# Design review of a nanobody against a universal stress protein from Micrococcales

Target sequence: MTILVAYSHTDEGAAALAHAARLSAKDAQDLVVFDLDASSTADDGSIAPGHLPEGSVADGHSVSWRGPDHQSQDAAGDLLDVAEQIGAEAIVVGVRRRSRVGKLILGSMALKIIIDANVPVIAVKAEQHER

Starting nanobody, numbered sequentially along the chain: QVQLVETGGGSVQAGDSLTLSCAASERIPDVLILGWYRQVPGKEREPVAALIVVGDLTNYADSVEGRFTISRDNAKNTMYLRMSSLKPEDTAVYYCAAMTRGLGSGPKSYWGQGTQVTVSS

Predicted structure:
Amino acid sequence: MTILVAYSHTDEGAAALAHAARLSAKDAQDLVVFDLDASSTADDGSIAPGHLPEGSVADGHSVSWRGPDHQSQDAAGDLLDVAEQIGAEAIVVGVRRRSRVGKLILGSMALKIIIDANVPVIAVKAEQHER
Amino acid sequence: QVQLVETGGGSVQAGDSLTLSCAASERIPDVLILGWYRQVPGKEREPVAALIVVGDLTNYADSVEGRFTISRDNAKNTMYLRMSSLKPEDTAVYYCAAMTRGLGSGPKSYWGQGTQVTVSS
Repeated sequence: MTILVAYSHTDEGAAALAHAARLSAKDAQDLVVFDLDASSTADDGSIAPGHLPEGSVADGHSVSWRGPDHQSQDAAGDLLDVAEQIGAEAIVVGVRRRSRVGKLILGSMALKIIIDANVPVIAVKAEQHER
Repeated sequence: QVQLVETGGGSVQAGDSLTLSCAASERIPDVLILGWYRQVPGKEREPVAALIVVGDLTNYADSVEGRFTISRDNAKNTMYLRMSSLKPEDTAVYYCAAMTRGLGSGPKSYWGQGTQVTVSS
């Protein structure tokens, strides 16, 4: 029915968005993109999901965006509230590795989402580049 | 360095159609989002249309839905905005944009220089 993705302006956030978009297209499910970093990209001209058009799509399912409540200090908590409100079937989050073979690194917001979510959480790994 | 270049802008009358093109100077790897934005002098730039490349998911501002179509031709490194049933309110400078997945450095965005569209009553 609806997939919620936790987006941030990071490699792992973009990986999460790409995976969630693939799931949405494959199963014709609505996609809600929650921008954990709302407004941080407006000052340098970066594109962020919060700068996508709000509206319906022509092809039978929707893509929309959300962000934290105004003045919120708990973006992950706001994301979890949205997940409940929209009846999300899954939440997609990004994770990264310390190195190509190292342990996964979970940011504090990703960890809160994984621990506190009442629906499946799909963790998407950002690819680590060799130097 | 990758550059995006818009073409196809101009002056038309209300009810006319116009197609904008946005060509990249070279292939941009790992594109995630393609978009069209517009700006009226004295107002903030607003999103018009977006294409999430994975799955070809499109989204449009309510003010243009049913009239505008975003599309792409990967072989030509070009995206398009087909605008029909144009209204004077569509008068603006139109910008194309692309966001890539950053491979180790976060997402990266590219913007065109803009092309003027003027719709007369």

Every structure and effect described here was computed, and none came from a binding measurement.

## The CDR loops and the target's helix and loops

The first step, G102K in the binder's CDR3, was predicted to impair binding severely. G102 had only grazed target D11, and with lysine there the complex could not be modelled with confidence. So slight a contact did not explain so large a loss. The starting design remained the parent, the design on which the next change was made.

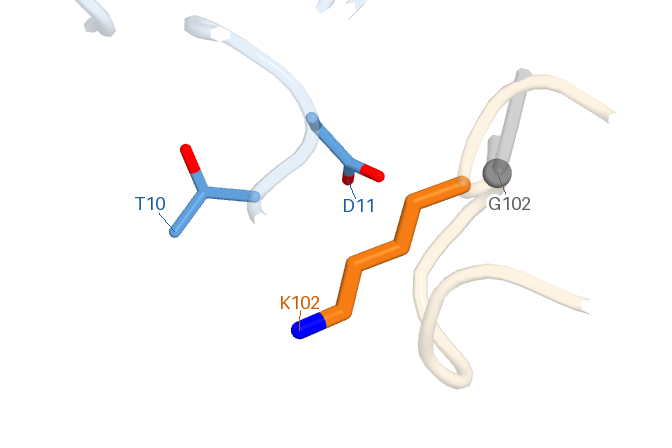
G102K laid onto the parent's pose near target T10 and D11, with the old residue in gray, the new one in orange and target residues in blue. These views use one predicted model apiece and draw its polar contacts as dashes; only those that persist from model to model count as bonds in the text.

V54P, in CDR2, was expected to enhance affinity and became the parent. Valine had rested against A18, A21 and R22 on a target helix, and proline kept A18 and R22 while giving up A21. Since no contact was added, the benefit may have come from the ring restraining the CDR2 backbone in a shape that suited the helix.

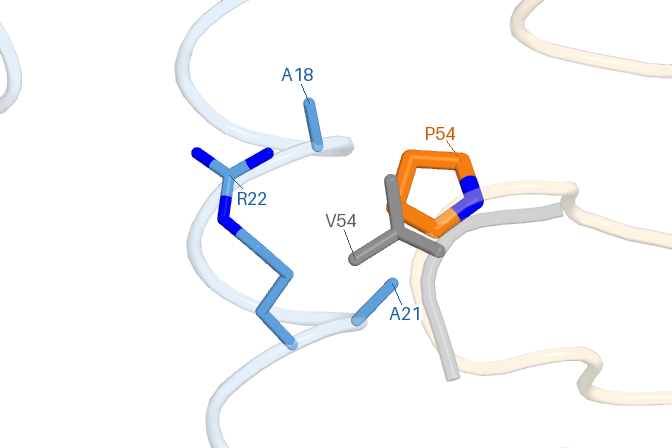
V54P beside target A18, A21 and R22.

Changing CDR3 with M99F left predicted binding about where it was. Methionine had lain against target I47, whereas phenylalanine met target P49, and binder A97 also lost its contact with I47. One nonpolar contact seemed to compensate for the others, and the change was not kept.

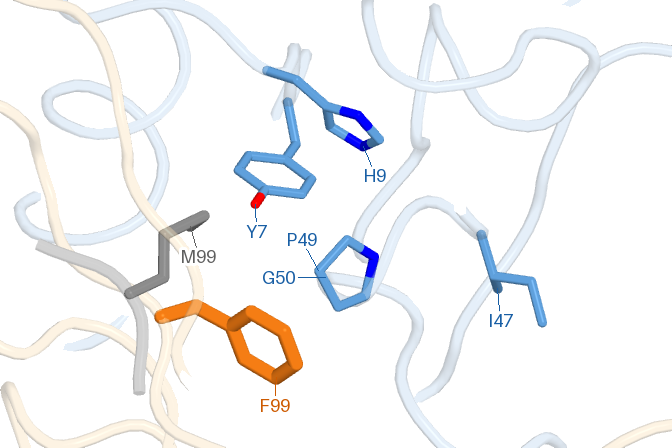
M99F with target Y7, H9, I47, P49 and G50.

G102R was expected neither to help nor to hurt. Glycine had brushed target D11 and H129, and arginine brushed only D11, forming no salt bridge. Elsewhere, binder Y37 gained a hydrogen bond to the backbone of target H51, while binder A97 left target I47 and binder W111 lost its hydrogen bond to target G45. The tolerance of arginine suggested that positive charge alone had not caused the lysine result. Glycine stayed.

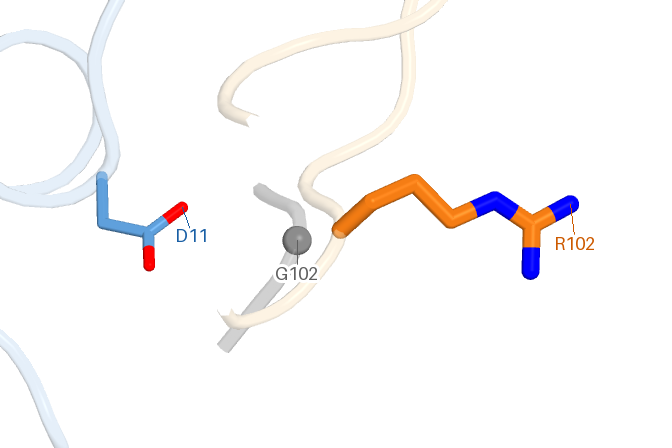
G102R next to target D11.

No real shift in affinity was predicted for S109Y, further along CDR3. Serine had been at the edge of contact with target G45, S46 and I47. The larger tyrosine settled against S46 and I47, and binder Y37 again bonded to the backbone of target H51. The added contacts brought no net benefit, and the parent was unchanged.

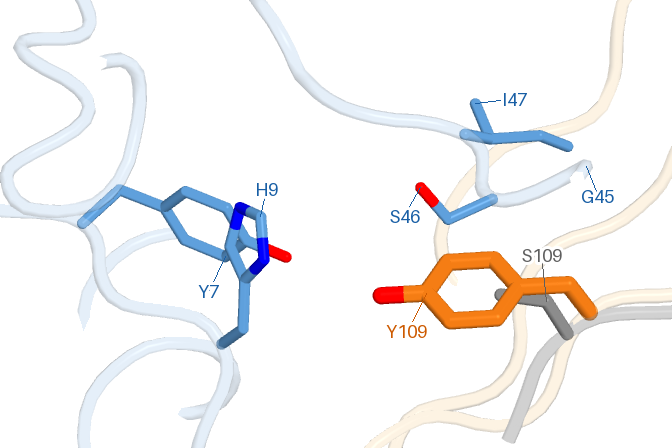
S109Y with target G45, S46 and I47, alongside Y7 and H9.

## The surfaces around target V63 and H9

The CDR2 change N59E was expected to reduce affinity sharply and was dropped. Asparagine had touched V63 on a target strand, but the glutamate variant had no reliable placement on the target. A plausible cause was the cost of stripping water from a charged group beside a nonpolar side chain.

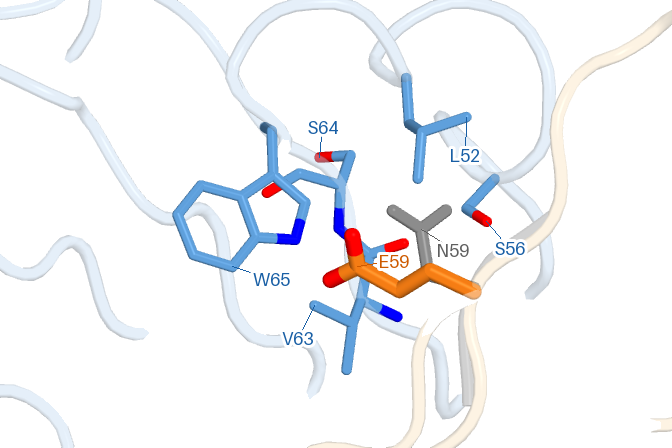
N59E laid onto the parent's pose, with target L52, S56, V63, S64 and W65.

L57D, in the same loop, was predicted to impair binding greatly. Leucine had covered a hydrophobic patch made of target A21 and A25 on the helix and V63 on the strand. With aspartate, no dependable complex emerged, probably because a short, charged side chain could not replace that packing. Leucine was retained.

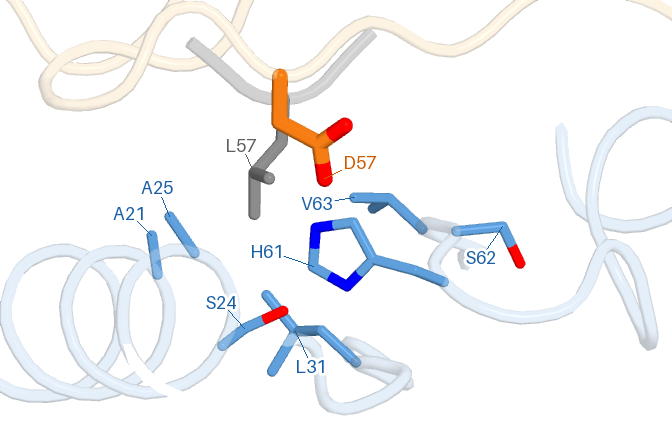
L57D laid onto the parent's pose among target A21, A25, H61 and V63.

The next step, L57P, was expected to hurt badly and was also discarded. The parent's leucine had reached target A21, A25 and V63, whereas the variant's binding mode was uncertain. Proline is nonpolar, but it likely lacked the reach for this patch and may have distorted the backbone.

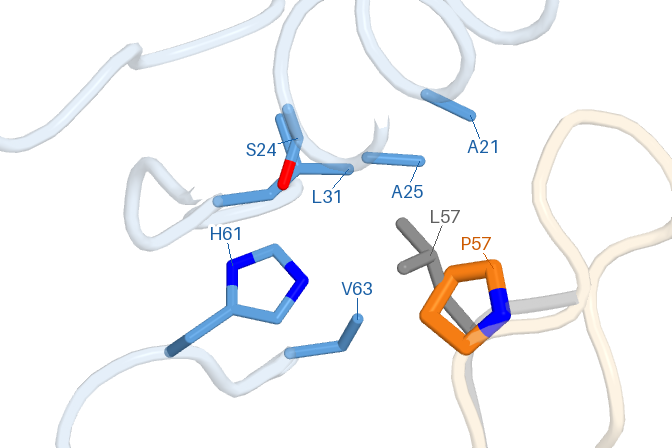
L57P laid onto the parent's pose, facing target A21, A25, L31 and V63.

In CDR3, P107A was expected to reduce affinity, so proline stayed. Its ring had sat against target H9 and T10, and alanine replaced that packing with a backbone-to-backbone hydrogen bond to H9. Binder G106 lost its hydrogen bond to target D11, and binder A97 and M99 came away from target I47. New contacts from binder I33 to target G50, and from binder Y37 to target P49 and H51, did not make up the difference. Proline may have both supplied packing and held the loop in position for D11.

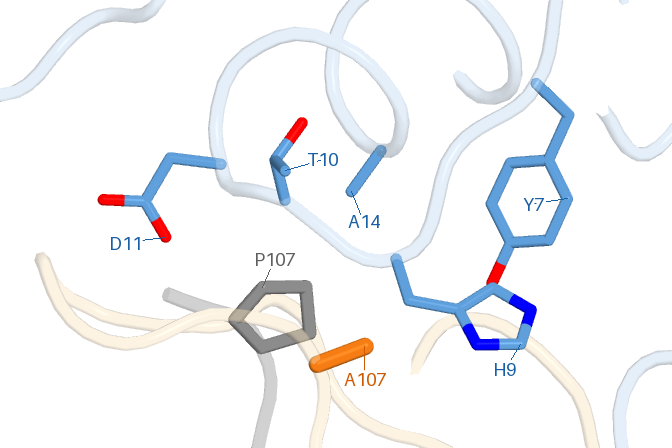
P107A with target Y7, H9, T10, D11 and A14.

Back in CDR2, L57Q was predicted to impair binding heavily and was set aside. No trustworthy model of the complex remained once leucine's contacts with target A21, A25 and V63 were removed. Glutamine is uncharged and close to leucine in size, which pointed to polarity itself as a liability here.

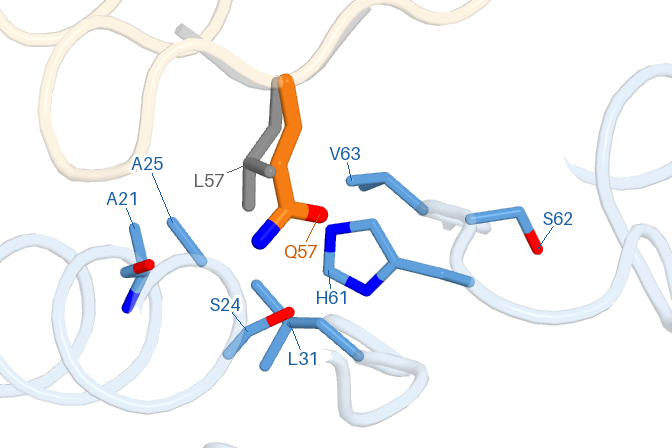
L57Q laid onto the parent's pose near target A21, S24, A25 and V63.

L57V was expected to hurt, though less than the other replacements at this position. Valine held on to target A21 but lost A25 and V63, while binder I52 picked up a contact with A21. Nonpolar character appeared sufficient to preserve the docking, but spanning helix and strand seemed to need leucine's extra length. The parent kept L57.

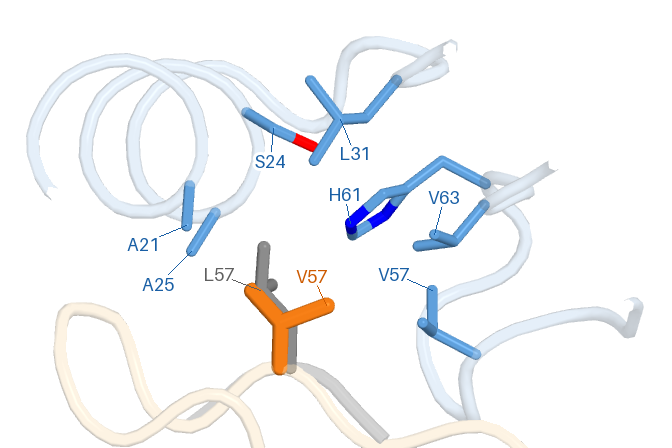
L57V with target A21, A25, V57, H61 and V63.

## CDR3 at target I47 and D11

A97W, at the base of CDR3, made little difference to predicted affinity and was not carried forward. Tryptophan contacted target I47 just as alanine had. Meanwhile binder M99 lost that same partner, and binder W111 lost its hydrogen bond to the backbone of target G45. The site evidently had room for a large ring, perhaps at its neighbors' expense.

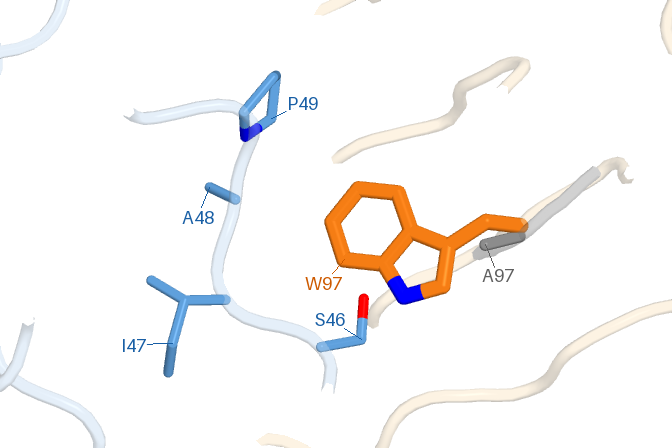
A97W beside target S46, I47, A48 and P49.

With G104M, binding was predicted to stay much the same. The glycine backbone had formed a hydrogen bond to target D11, while methionine only skimmed target D11 and H129. That bond seemed dispensable, possibly because neighboring binder residues still engaged D11. The parent stood.

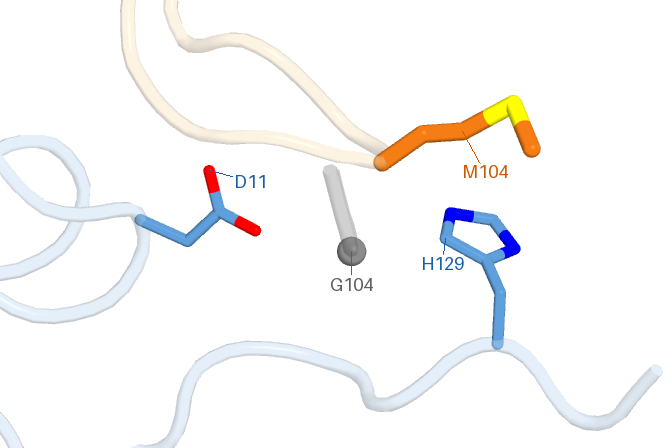
G104M near target D11 and H129.

## The helix face at target A18 and R22

P54R was expected to reduce affinity drastically, and proline was kept. It had fitted against target A18 and R22, whereas the arginine variant could not be placed reliably. A long, positive side chain may have crowded the helix and been repelled by R22, in a spot that had accepted compact valine and proline.

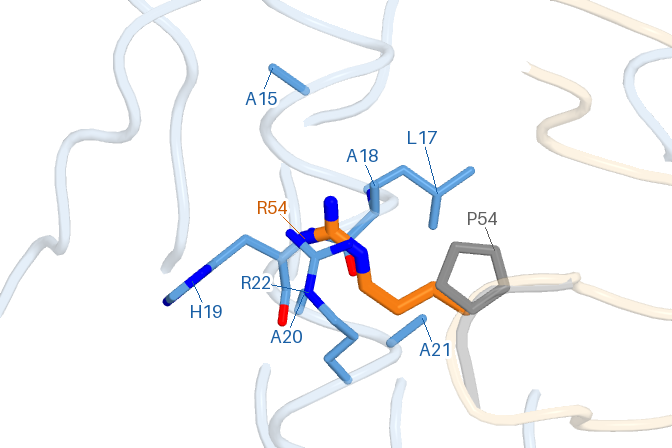
P54R laid onto the parent's pose along the target helix, including A18, A21 and R22.

R101E, in CDR3, was predicted to improve binding, and it joined V54P in the parent. Arginine had leaned on target A18 with its charge close to that of target R22. Glutamate preserved the A18 contact and formed a salt bridge with R22, so replacing repulsion with attraction was the likely source of the gain.

Contacts also shifted along the target's loop. Binder I33 reached target G50, binder Y37 bonded to the backbone of target H51, and binder P47 exchanged target H51 for target I47, which binder A97 and M99 no longer touched.

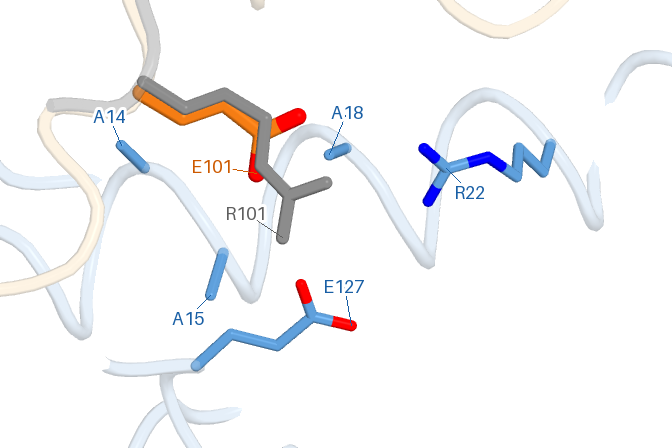
R101E with target A14, A15, A18, R22 and E127.

## The CDR3 tip and the CDR2 flank

G102K, made on this new parent, was expected to hurt greatly and was rejected. This time a complex could be modelled, and lysine, like glycine, made only glancing contact with target D11. The losses lay elsewhere: binder Y37's hydrogen bond to target H51, binder P47's contact with target I47, and binder A50's with target P53. These hinted at a wider shift in docking, but left open why lysine differed so much from arginine.

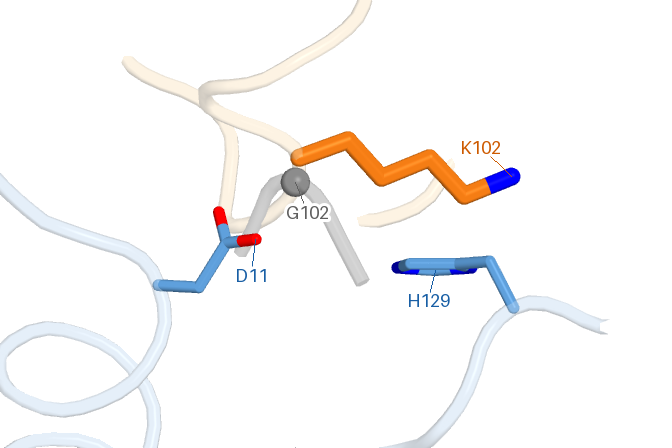
G102K beside target D11 and H129.

N59I was expected to enhance affinity and was adopted. In this parent, asparagine had made hydrogen bonds to the backbone of target P53, G55 and V63 and had nestled against P53 and V63. Isoleucine gave up those bonds and lay against target P53, G55 and S64. Taken with the glutamate result, this suggested that nonpolar packing was worth more here than polar bonds that water could also supply.

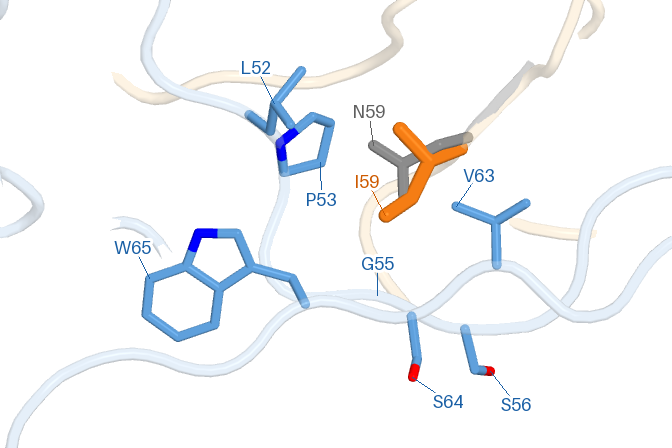
N59I among target P53, G55, V63, S64 and W65.

## The whole interface

The best design combined V54P, N59I and R101E, and it was predicted to bind far better than the starting nanobody, with a confidently modelled interface.

Final sequence: QVQLVETGGGSVQAGDSLTLSCAASERIPDVLILGWYRQVPGKEREPVAALIVPGDLTIYADSVEGRFTISRDNAKNTMYLRMSSLKPEDTAVYYCAAMTEGLGSGPKSYWGQGTQVTVSS

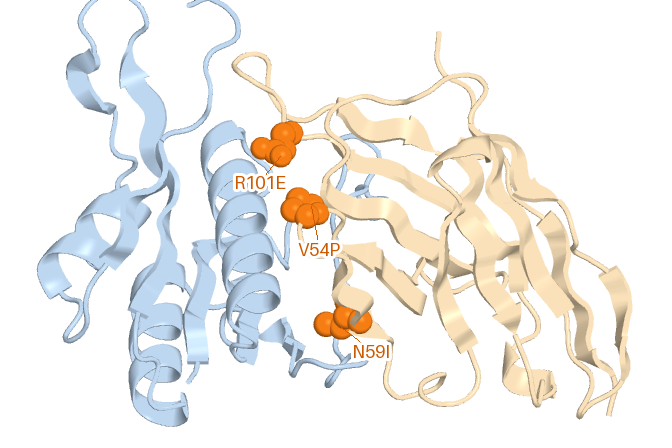
The final complex, with the target in pale blue, the binder in pale orange and the side chains changed by V54P, N59I and R101E as orange spheres.

The predictions favored a nonpolar CDR2 against the target's helix and neighboring strand: compact proline at binder position 54, leucine at 57 to span target A21 and V63, and isoleucine at 59. In CDR3 they favored glutamate at 101, opposite target R22, and proline at 107, against target H9 and T10. The final model also had the backbone of binder G102, G104, S105 and G106 engaging target D11, binder L32 and I33 on the helix, and framework residues Y37, R45, P47 and W111 along the target loop from I47 to P53.

Larger side chains at binder positions 97, 99, 104 and 109 offered no predicted advantage. The predictions argued against arginine at 54, polar or shorter residues at 57, glutamate at 59, lysine at 102 and alanine at 107.